Q: The target is a DUF3253 domain-containing protein, with this sequence: MQASKSPFTRSPTLDTVLMIERAIEKHSGKFSRREIWKSLPRKVMWQTYLVAIDYLESINKIAVDREGRLAYIWNPGLAKKLAKRQEIKL

The starting minibinder has this sequence: MSKEEALRLIRAMEEALDSEAFSNADPDLVDAFFDAVDRFEETGSEEAVEEAIRVFEEIRAAQQ

Here is the predicted structure of the unmutated complex.
């Protein structure tokens, strides 16, 4: 496993990560990795794109279904509601 | 080539694209490869599989 030792060639910029996140949100549950990549308004190196996907998955903003489709699962409002309910139940 | 064999080959090529060996794959060629895969998944065409193989080999050759 050679994680990016050269971040300048594989690490996406924040703008790139956000662009990819928006594309996944827009097509949530409908598009595979390749379909999302093809839908981007500008081309990204495939490996740079995969790094962004791995990151978004690692922070629980996206998930991949059994058919390989990407779903946007980030829901900060629900997490906040659950935290408040737990405090009330004290 | 059977449809099952073609699909297994396509999945193997996709898996290879994810590997470190393909870290510098030309995005235009990757796009062409994916277009051929899309055509195969839509039509089952042997021509689409052959094109996917041709494009993949071009990507691989450029990694050398």
């Amino acid at each position: 496993m050679q994680a990016s030792k050269s971040p300048f060639t594989r690490s996406p910029t924040l703008d790139t990560v956000l662009m990819i996140e928006r594309a996944i949100e827009k097509h949530s549950g409908k598009f595979s990795r390749r379909e999302i990549w093809k839908s981007l308004p500008r081309k990204v190196m495939w490996q740079t794109y995969l790094v962004a996907i791995d990151y978004l998955e690692s922070i629980n903003k996206i998930a991949v279904d059994r058919e390989g489709r990407l779903a946007y699962i980030w829901n900060p409002g629900l997490a906040k509601k659950l935290a408040k309910r737990q405090e009330i139940k004290l | 080539m059977s449809k099952e064999e073609a699909l297994r080959l396509i999945r193997a090529m996709e898996e290879a694209l994810d590997s470190e060996a393909f870290s510098n794959a030309d995005p235009d060629l990757v796009d062409a490869f994916f277009d051929a895969v899309d055509r195969f998944e839509e039509t089952g065409s042997e021509e689409a599989v052959e094109e996917a193989i041709r494009v993949f080999e071009e990507i691989r050759a450029a990694q050398q």

A: All the structures and binding outcomes discussed here are computed predictions, not measurements.

Q: What happens with lysine in place of the binder's Leu17 and tyrosine in place of Phe22? Leu17 makes a backbone hydrogen bond to target Gln47, which Phe22 only grazes.

A: Predicted binding is weaker, and the starting sequence remains the working design. The mutant has no reliable placement on the target, so contacts cannot show which mutation is responsible.

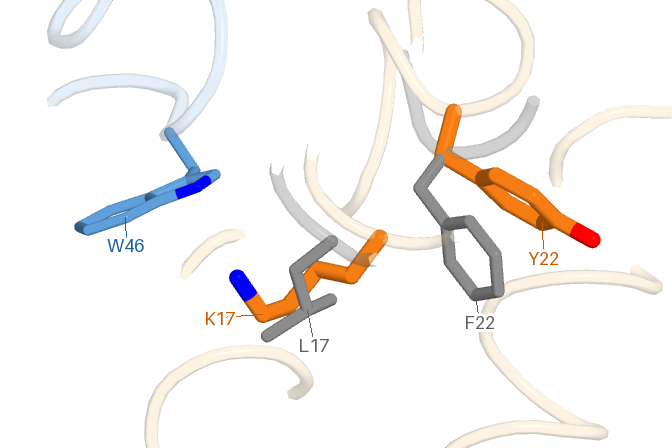
Lysine in place of Leu17 and tyrosine in place of Phe22 near target Trp46, with old side chains gray, new ones orange and target residues blue. Throughout, dashed lines are the polar contacts of just the one model drawn; the text goes by what most predictions agree on, which may be fewer bonds.

Q: What about leucine in place of Phe34? This ring, on the binder's second helix, lies against target Arg34, Trp37, Lys38 and Trp46.

A: That is expected to reduce affinity greatly, and no dependable binding arrangement emerges. Leucine is also hydrophobic, but probably lacks the broad, flat face that suits the target's tryptophans.

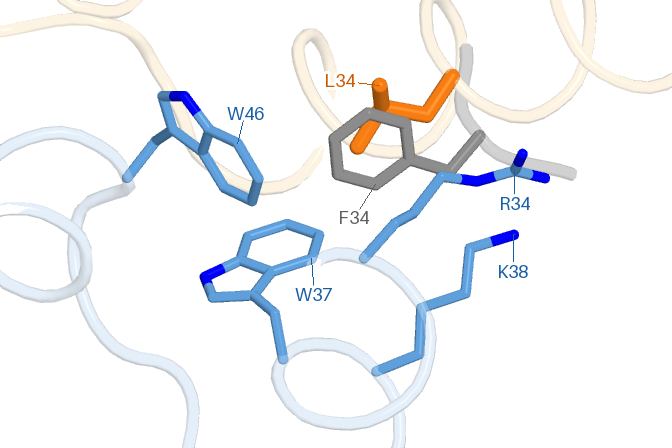
Leucine in place of Phe34, with target Arg34, Trp37, Lys38 and Trp46.

Q: And methionine in place of Leu17, the first-helix residue whose backbone bonds to target Gln47?

A: The predicted effect is neutral, so leucine stays. Methionine keeps the hydrogen bond, plausibly because a backbone contact asks little of the side chain. Elsewhere, binder Glu20 loses its salt bridge to target Arg10.

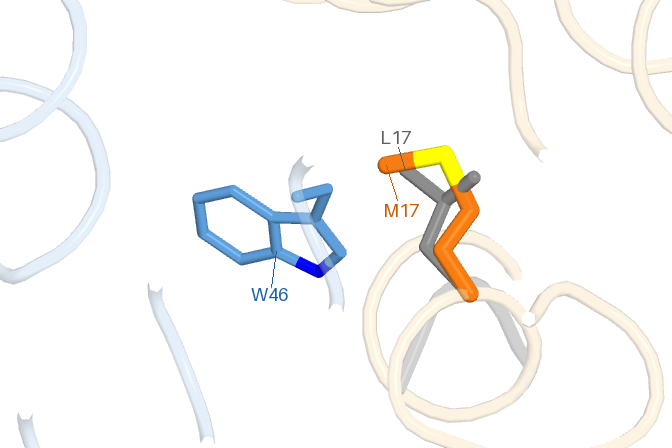
Methionine in place of Leu17, near target Trp46.

Q: How does glutamate in place of Phe34 fare, where the ring meets target Arg34, Trp37, Lys38 and Trp46?

A: Predicted binding is far weaker, and the mutant's position is uncertain. An acid might seem suited to the nearby positive charges, but losing the ring and burying a charge against tryptophans probably costs much more.

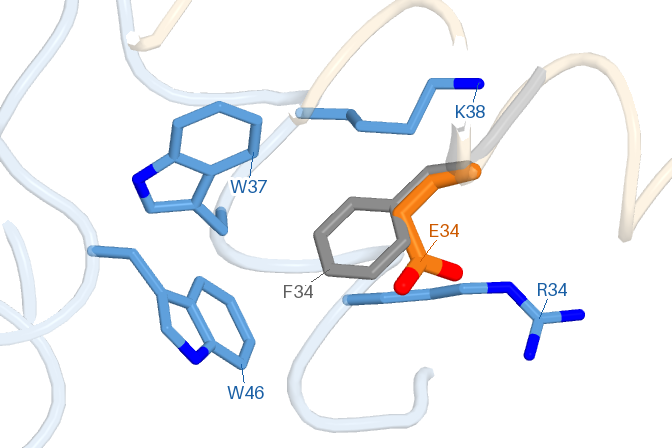
Glutamate in place of Phe34, overlaid on the earlier pose with target Arg34, Trp37, Lys38 and Trp46.

Q: What does aspartate in place of Asn24 do? This binder loop residue only brushes target Met45.

A: The predicted effect is positive, and this mutant becomes the working design. Asp24 still just brushes Met45, while binder Asp31 gains packing against target Lys43 and binder Glu20 loses its salt bridge to target Arg10. The local contacts don't explain the gain, though added negative charge may suit this basic surface.

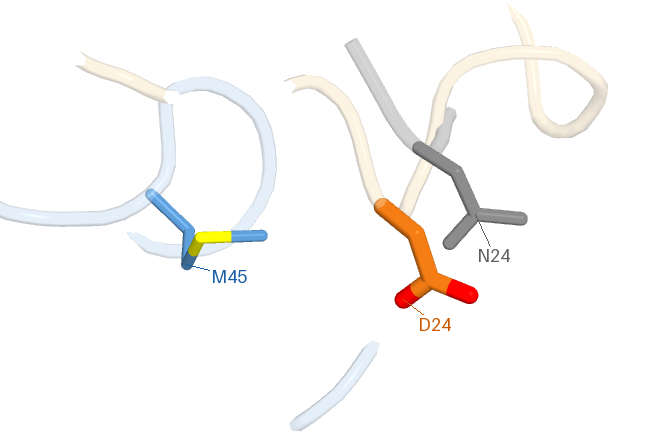
Aspartate in place of Asn24, beside target Met45.

Q: What about proline in place of Glu20 with arginine in place of Asp31? Glu20 now rests on target Ser6, while Asp31 lies against target Trp37 and Lys43, forming a salt bridge with the latter.

A: The pair is expected to enhance affinity, and both are carried forward. Pro20 lightly touches target Lys5 and Gln47. Arg31 lies along target Trp37 and Lys38 and hydrogen-bonds to the Lys38 backbone. Arginine's reach may help, and proline may stiffen the loop, but their contributions cannot be separated.

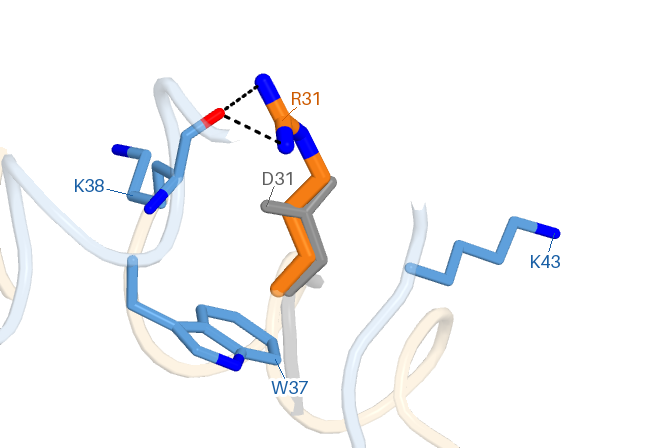
Arginine in place of Asp31, with target Trp37, Lys38 and Lys43.

Q: Binder Asp38, on the second helix, forms salt bridges with target Arg34 and Lys38. What follows from glycine in place of Asp38?

A: The predicted effect is strongly negative. Glycine holds no steady contact with the target, and the binder shifts position. Losing the charge pairing is a likely cause, and glycine may also loosen the helix.

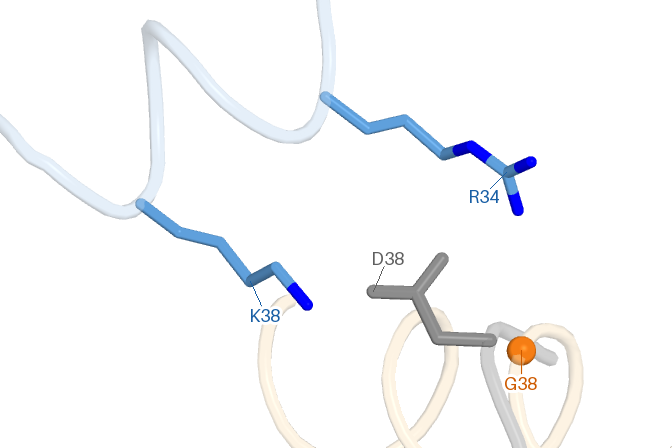
Glycine in place of Asp38, with target Arg34 and Lys38.

Q: How about glutamate in place of Val30 and tyrosine in place of Phe34? Both old residues touch target Trp37 and Trp46, and Phe34 also meets target Arg34.

A: Predicted binding is much weaker, with no trustworthy model of the complex. Both mutations add polar groups to a hydrophobic patch, so either could be at fault.

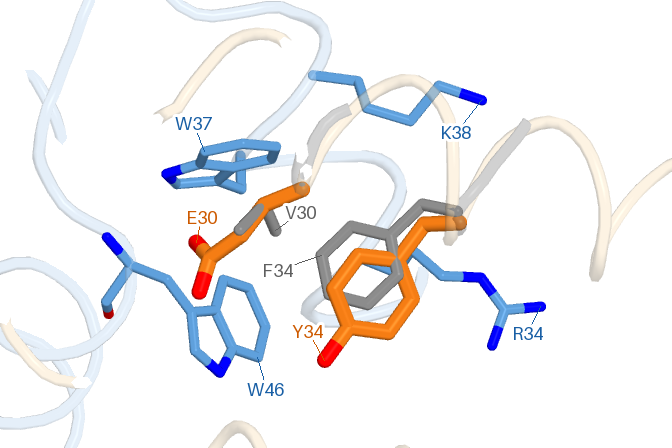
Tyrosine in place of Phe34 and glutamate in place of Val30, overlaid on the earlier pose with target Arg34, Trp37, Lys38 and Trp46.

Q: Consider histidine in place of Glu14, alanine in place of Asp24 and tyrosine in place of Phe34. On the target, Glu14 pairs with Arg34, Asp24 grazes Met45, and Phe34 meets Arg34, Trp37 and Trp46. What results?

A: Together they are expected to reduce affinity sharply. The mutant cannot be placed reliably. Removing acids may lessen attraction to the basic target, and tyrosine's hydroxyl may fit poorly, but neither effect is isolated.

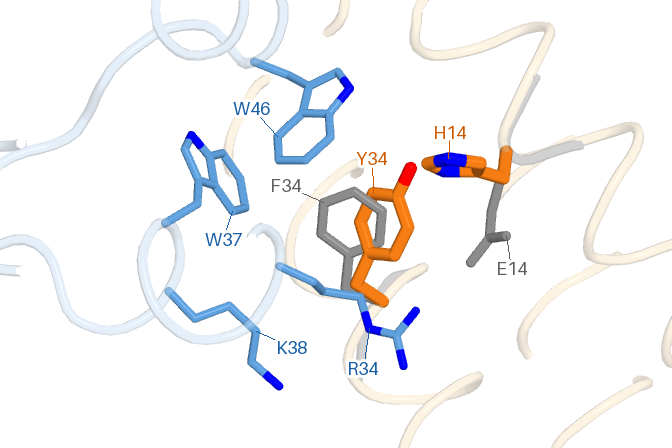
Tyrosine in place of Phe34 and histidine in place of Glu14, overlaid on the earlier pose with target Arg34, Trp37, Lys38 and Trp46.

Q: And methionine in place of Pro27, tryptophan in place of Val30 and glutamine in place of Phe34? All the old residues touch target Trp37, with Pro27 also reaching target Met45.

A: The predicted effect is large and negative, and no clear binding position is found. The combination probably disrupts the close fit of the second helix against the target's tryptophans.

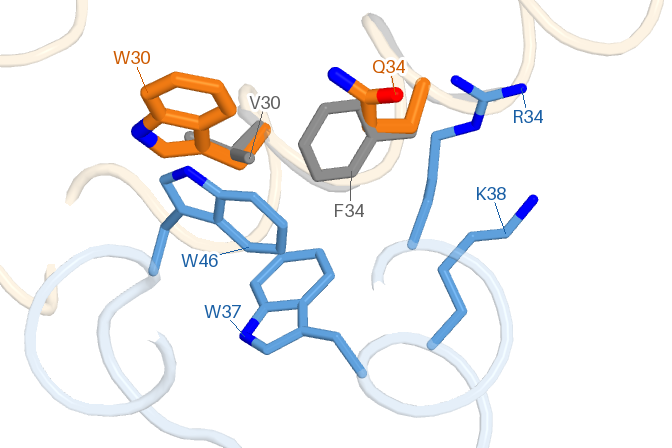
Glutamine in place of Phe34 and tryptophan in place of Val30, overlaid on the earlier pose with target Arg34, Trp37, Lys38 and Trp46.

Q: What of methionine in place of Arg31 with leucine in place of Phe34? Arg31 contacts target Trp37 and Lys38, beside Phe34 on the tryptophan patch.

A: This mutant's predicted binding is far weaker, and its placement is unresolved. Leucine alone is already damaging in the starting design, so it may suffice to explain this, leaving methionine's effect unknown.

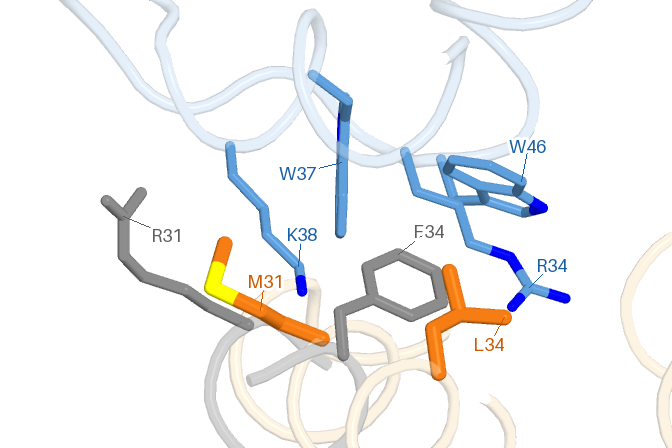
Leucine in place of Phe34 and methionine in place of Arg31, with target Arg34, Trp37, Lys38 and Trp46.

Q: What happens with glycine in place of Ser19, valine in place of Ser23 and threonine in place of Val49? Ser19 has a backbone hydrogen bond to target Gln47, Ser23 skims target Met45 and Gln47, and Val49, on the third helix, makes no consistent target contact.

A: Predicted binding is stronger, and all three enter the working design. Gly19 keeps the backbone bond, Val23 settles against target Thr9 and Gln47, and Thr49 still has no steady partner. Valine's new packing is a plausible reason, though the other mutations may contribute.

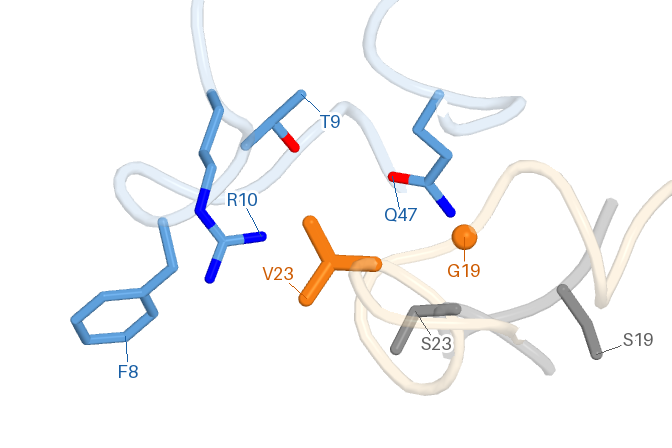
Valine in place of Ser23 and glycine in place of Ser19, with target Phe8, Thr9, Arg10 and Gln47.

Q: How do glutamine in place of Arg31 and glutamate in place of Asp38 fare? Arg31 lies on target Trp37 and Lys38, and Asp38 pairs with target Arg34 and Lys38.

A: They are expected to reduce affinity greatly. Gln31 retains only Trp37, Glu38 pairs only with Lys38, and binder Val23 loses its packing on target Gln47. The charge at position 38 is preserved, so side-chain length may matter there, but the loss of arginine could equally be responsible.

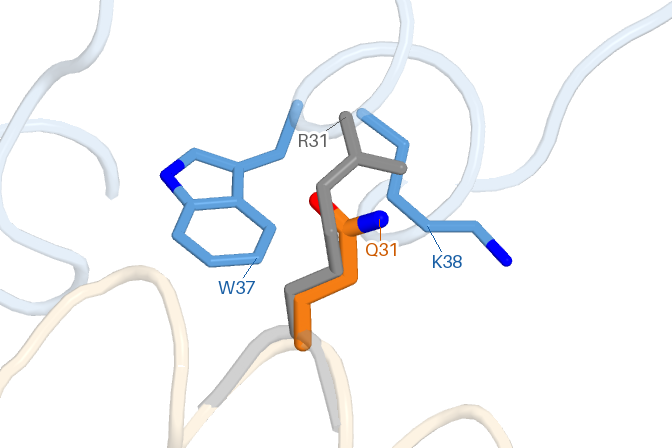
Glutamine in place of Arg31, with target Trp37 and Lys38.

Q: What about proline in place of Gly19, isoleucine in place of Ala25 and alanine in place of Asp28? On the target, Gly19 bonds to Gln47, Ala25 brushes Met45, and Asp28 now forms a salt bridge with Lys43.

A: The predicted effect is strongly negative, with no credible arrangement of the complex. Proline may distort the loop backbone, and alanine cannot form the salt bridge, but the cause remains open.

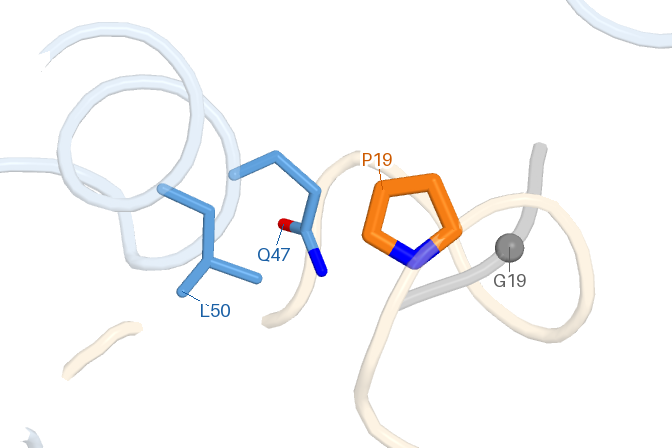
Proline in place of Gly19, with target Gln47 and Leu50.

Q: And lysine in place of Ala25, at the edge of target Met45, with leucine in place of Phe34, which meets target Arg34, Trp37 and Trp46?

A: Much weaker binding is predicted, and the mutant finds no definite position. The missing aromatic ring is again the likely cause, so little can be learned about lysine.

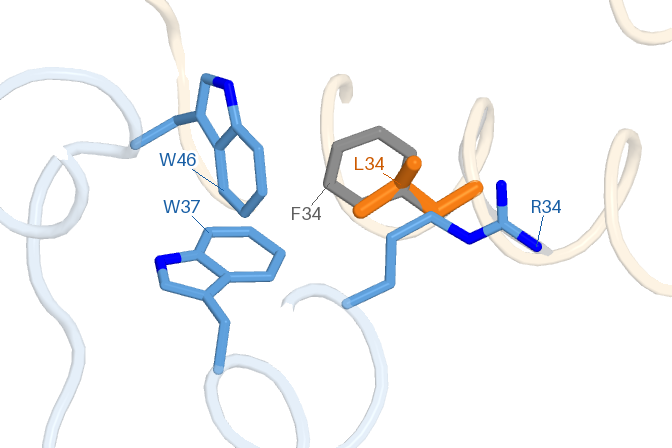
Leucine in place of Phe34, overlaid on the earlier pose with target Arg34, Trp37 and Trp46.

Q: Binder Val23 rests on target Thr9 and Gln47, and binder Arg31 on target Trp37 and Lys38. What comes of aspartate in place of each?

A: A large negative effect is predicted. Asp23 makes a backbone hydrogen bond with target Arg10, while Asp31 touches Trp37 and forms salt bridges with target Lys38 and Lys43. Binder Asp18 gains a bridge to target Arg33, but binder Asp28 loses its own to Lys43. The new charge pairs apparently cannot replace valine's packing and arginine's hold on the target backbone.

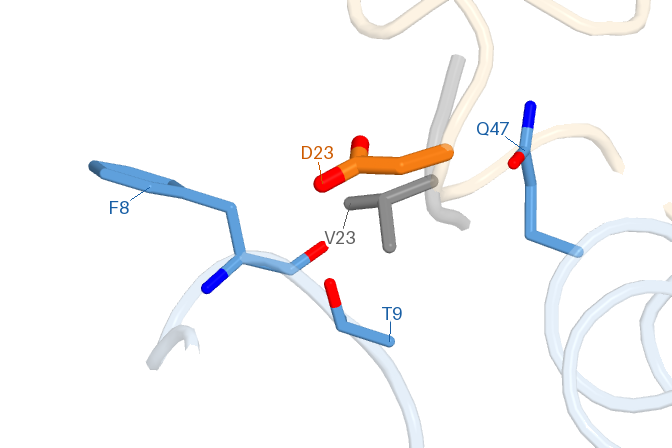
Aspartate in place of Val23, with target Phe8, Thr9 and Gln47.

Q: What does threonine in place of Asp28 do, at the second helix's salt bridge with target Lys43?

A: It is expected to reduce affinity by a wide margin. Thr28 still hydrogen-bonds to Lys43, which suggests that a neutral polar contact is a poor substitute for negative charge here.

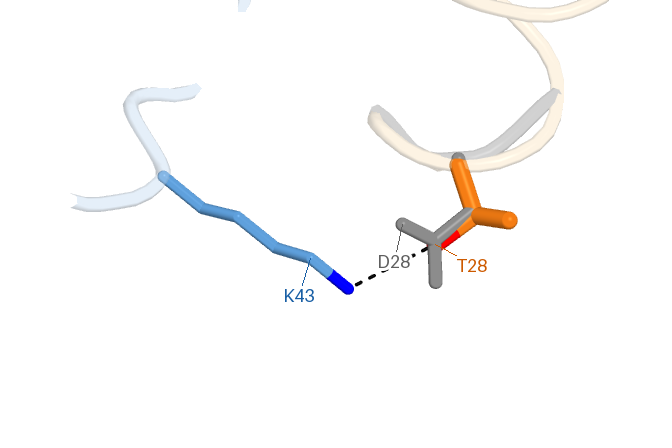
Threonine in place of Asp28, beside target Lys43.

Q: How about glutamine in place of Phe22, glutamine in place of Val23 and valine in place of Ala25? On the target, Phe22 grazes Gln47, Val23 rests on Thr9 and Gln47, and Ala25 skims Met45.

A: Predicted binding is weaker. Neither glutamine keeps a steady target contact, and Val25 only skims Met45. Binder Asp18 loses its backbone bond to Gln47 while gaining a salt bridge to target Arg33. The loop's looser hold around Gln47 probably outweighs contacts gained elsewhere.

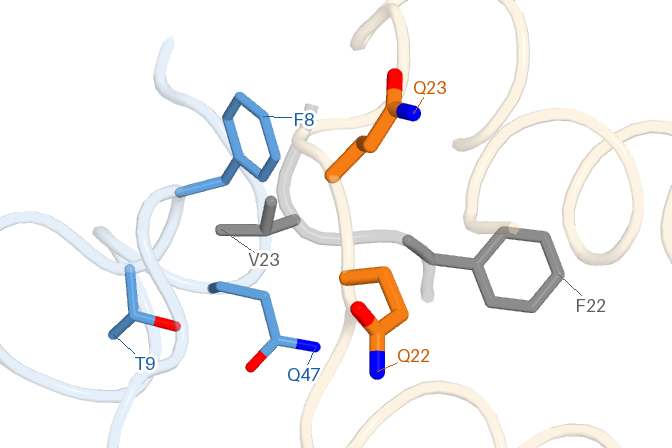
Glutamine in place of both Val23 and Phe22, with target Phe8, Thr9 and Gln47.

Q: And methionine in place of Asp18 with isoleucine in place of Val30? Asp18 hydrogen-bonds to target Trp46 and Gln47 and touches target Leu50, while Val30 sits against target Trp37 and Trp46.

A: The predicted effect is heavily negative, leaving the binder's position in doubt. Methionine is unlikely to reproduce aspartate's bond to Trp46, and isoleucine may crowd the tryptophans, so either could be responsible.

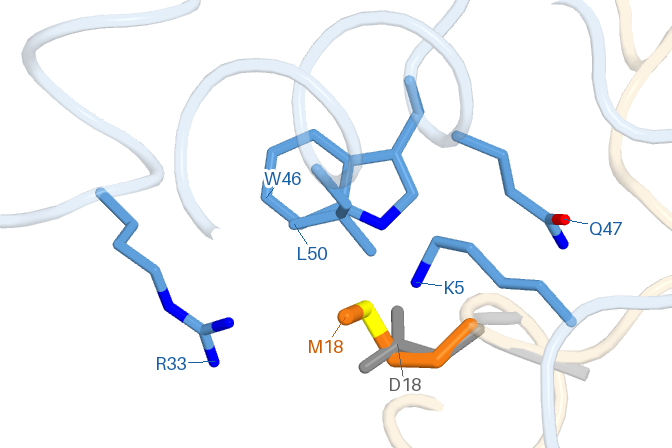
Methionine in place of Asp18, overlaid on the earlier pose with target Lys5, Arg33, Trp46, Gln47 and Leu50.

Q: Which design comes out best overall?

A: It is the working design with this sequence: MSKEEALRLIRAMEEALDGPAFVDADPDLVRAFFDAVDRFEETGSEEATEEAIRVFEEIRAAQQ

It carries glycine in place of Ser19, proline in place of Glu20, valine in place of Ser23, aspartate in place of Asn24, arginine in place of Asp31 and threonine in place of Val49. Its predicted binding is far stronger than the starting design's. The interface is modelled with confidence, and in it binder Asp24 forms a salt bridge with target Arg10.

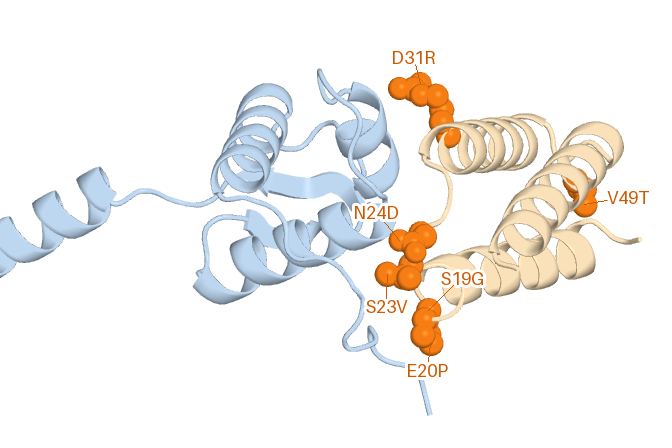
The final complex, with the target pale blue, the binder pale orange and side chains that differ from the start as orange spheres.

Q: What does this target want from a binder?

A: The predictions favor a hydrophobic center bordered by acids. Binder Phe34, flanked by Pro27 and Val30, covers the patch around target Trp37 and Trp46. Every mutant lacking Phe34 has far weaker predicted binding, although only leucine and glutamate are examined alone.

Around that center, binder Asp28 pairs with target Lys43, and binder Asp38 with target Arg34 and Lys38. Single mutations support keeping both. Binder Glu14, Asp35 and Glu41 add salt bridges in the model. Acid is not favored everywhere, however: the best design has arginine at position 31, lying along target Trp37 and reaching the backbone of target Lys38.

Near target Gln47, the predictions favor backbone hydrogen bonds from binder positions 17 to 19, aspartate at 24 and, on evidence from combined mutations, aspartate at 18 and a small hydrophobic residue at 23. They argue against replacing the central ring, neutralizing Asp28 or Asp38, or trading close packing for extra charge pairs.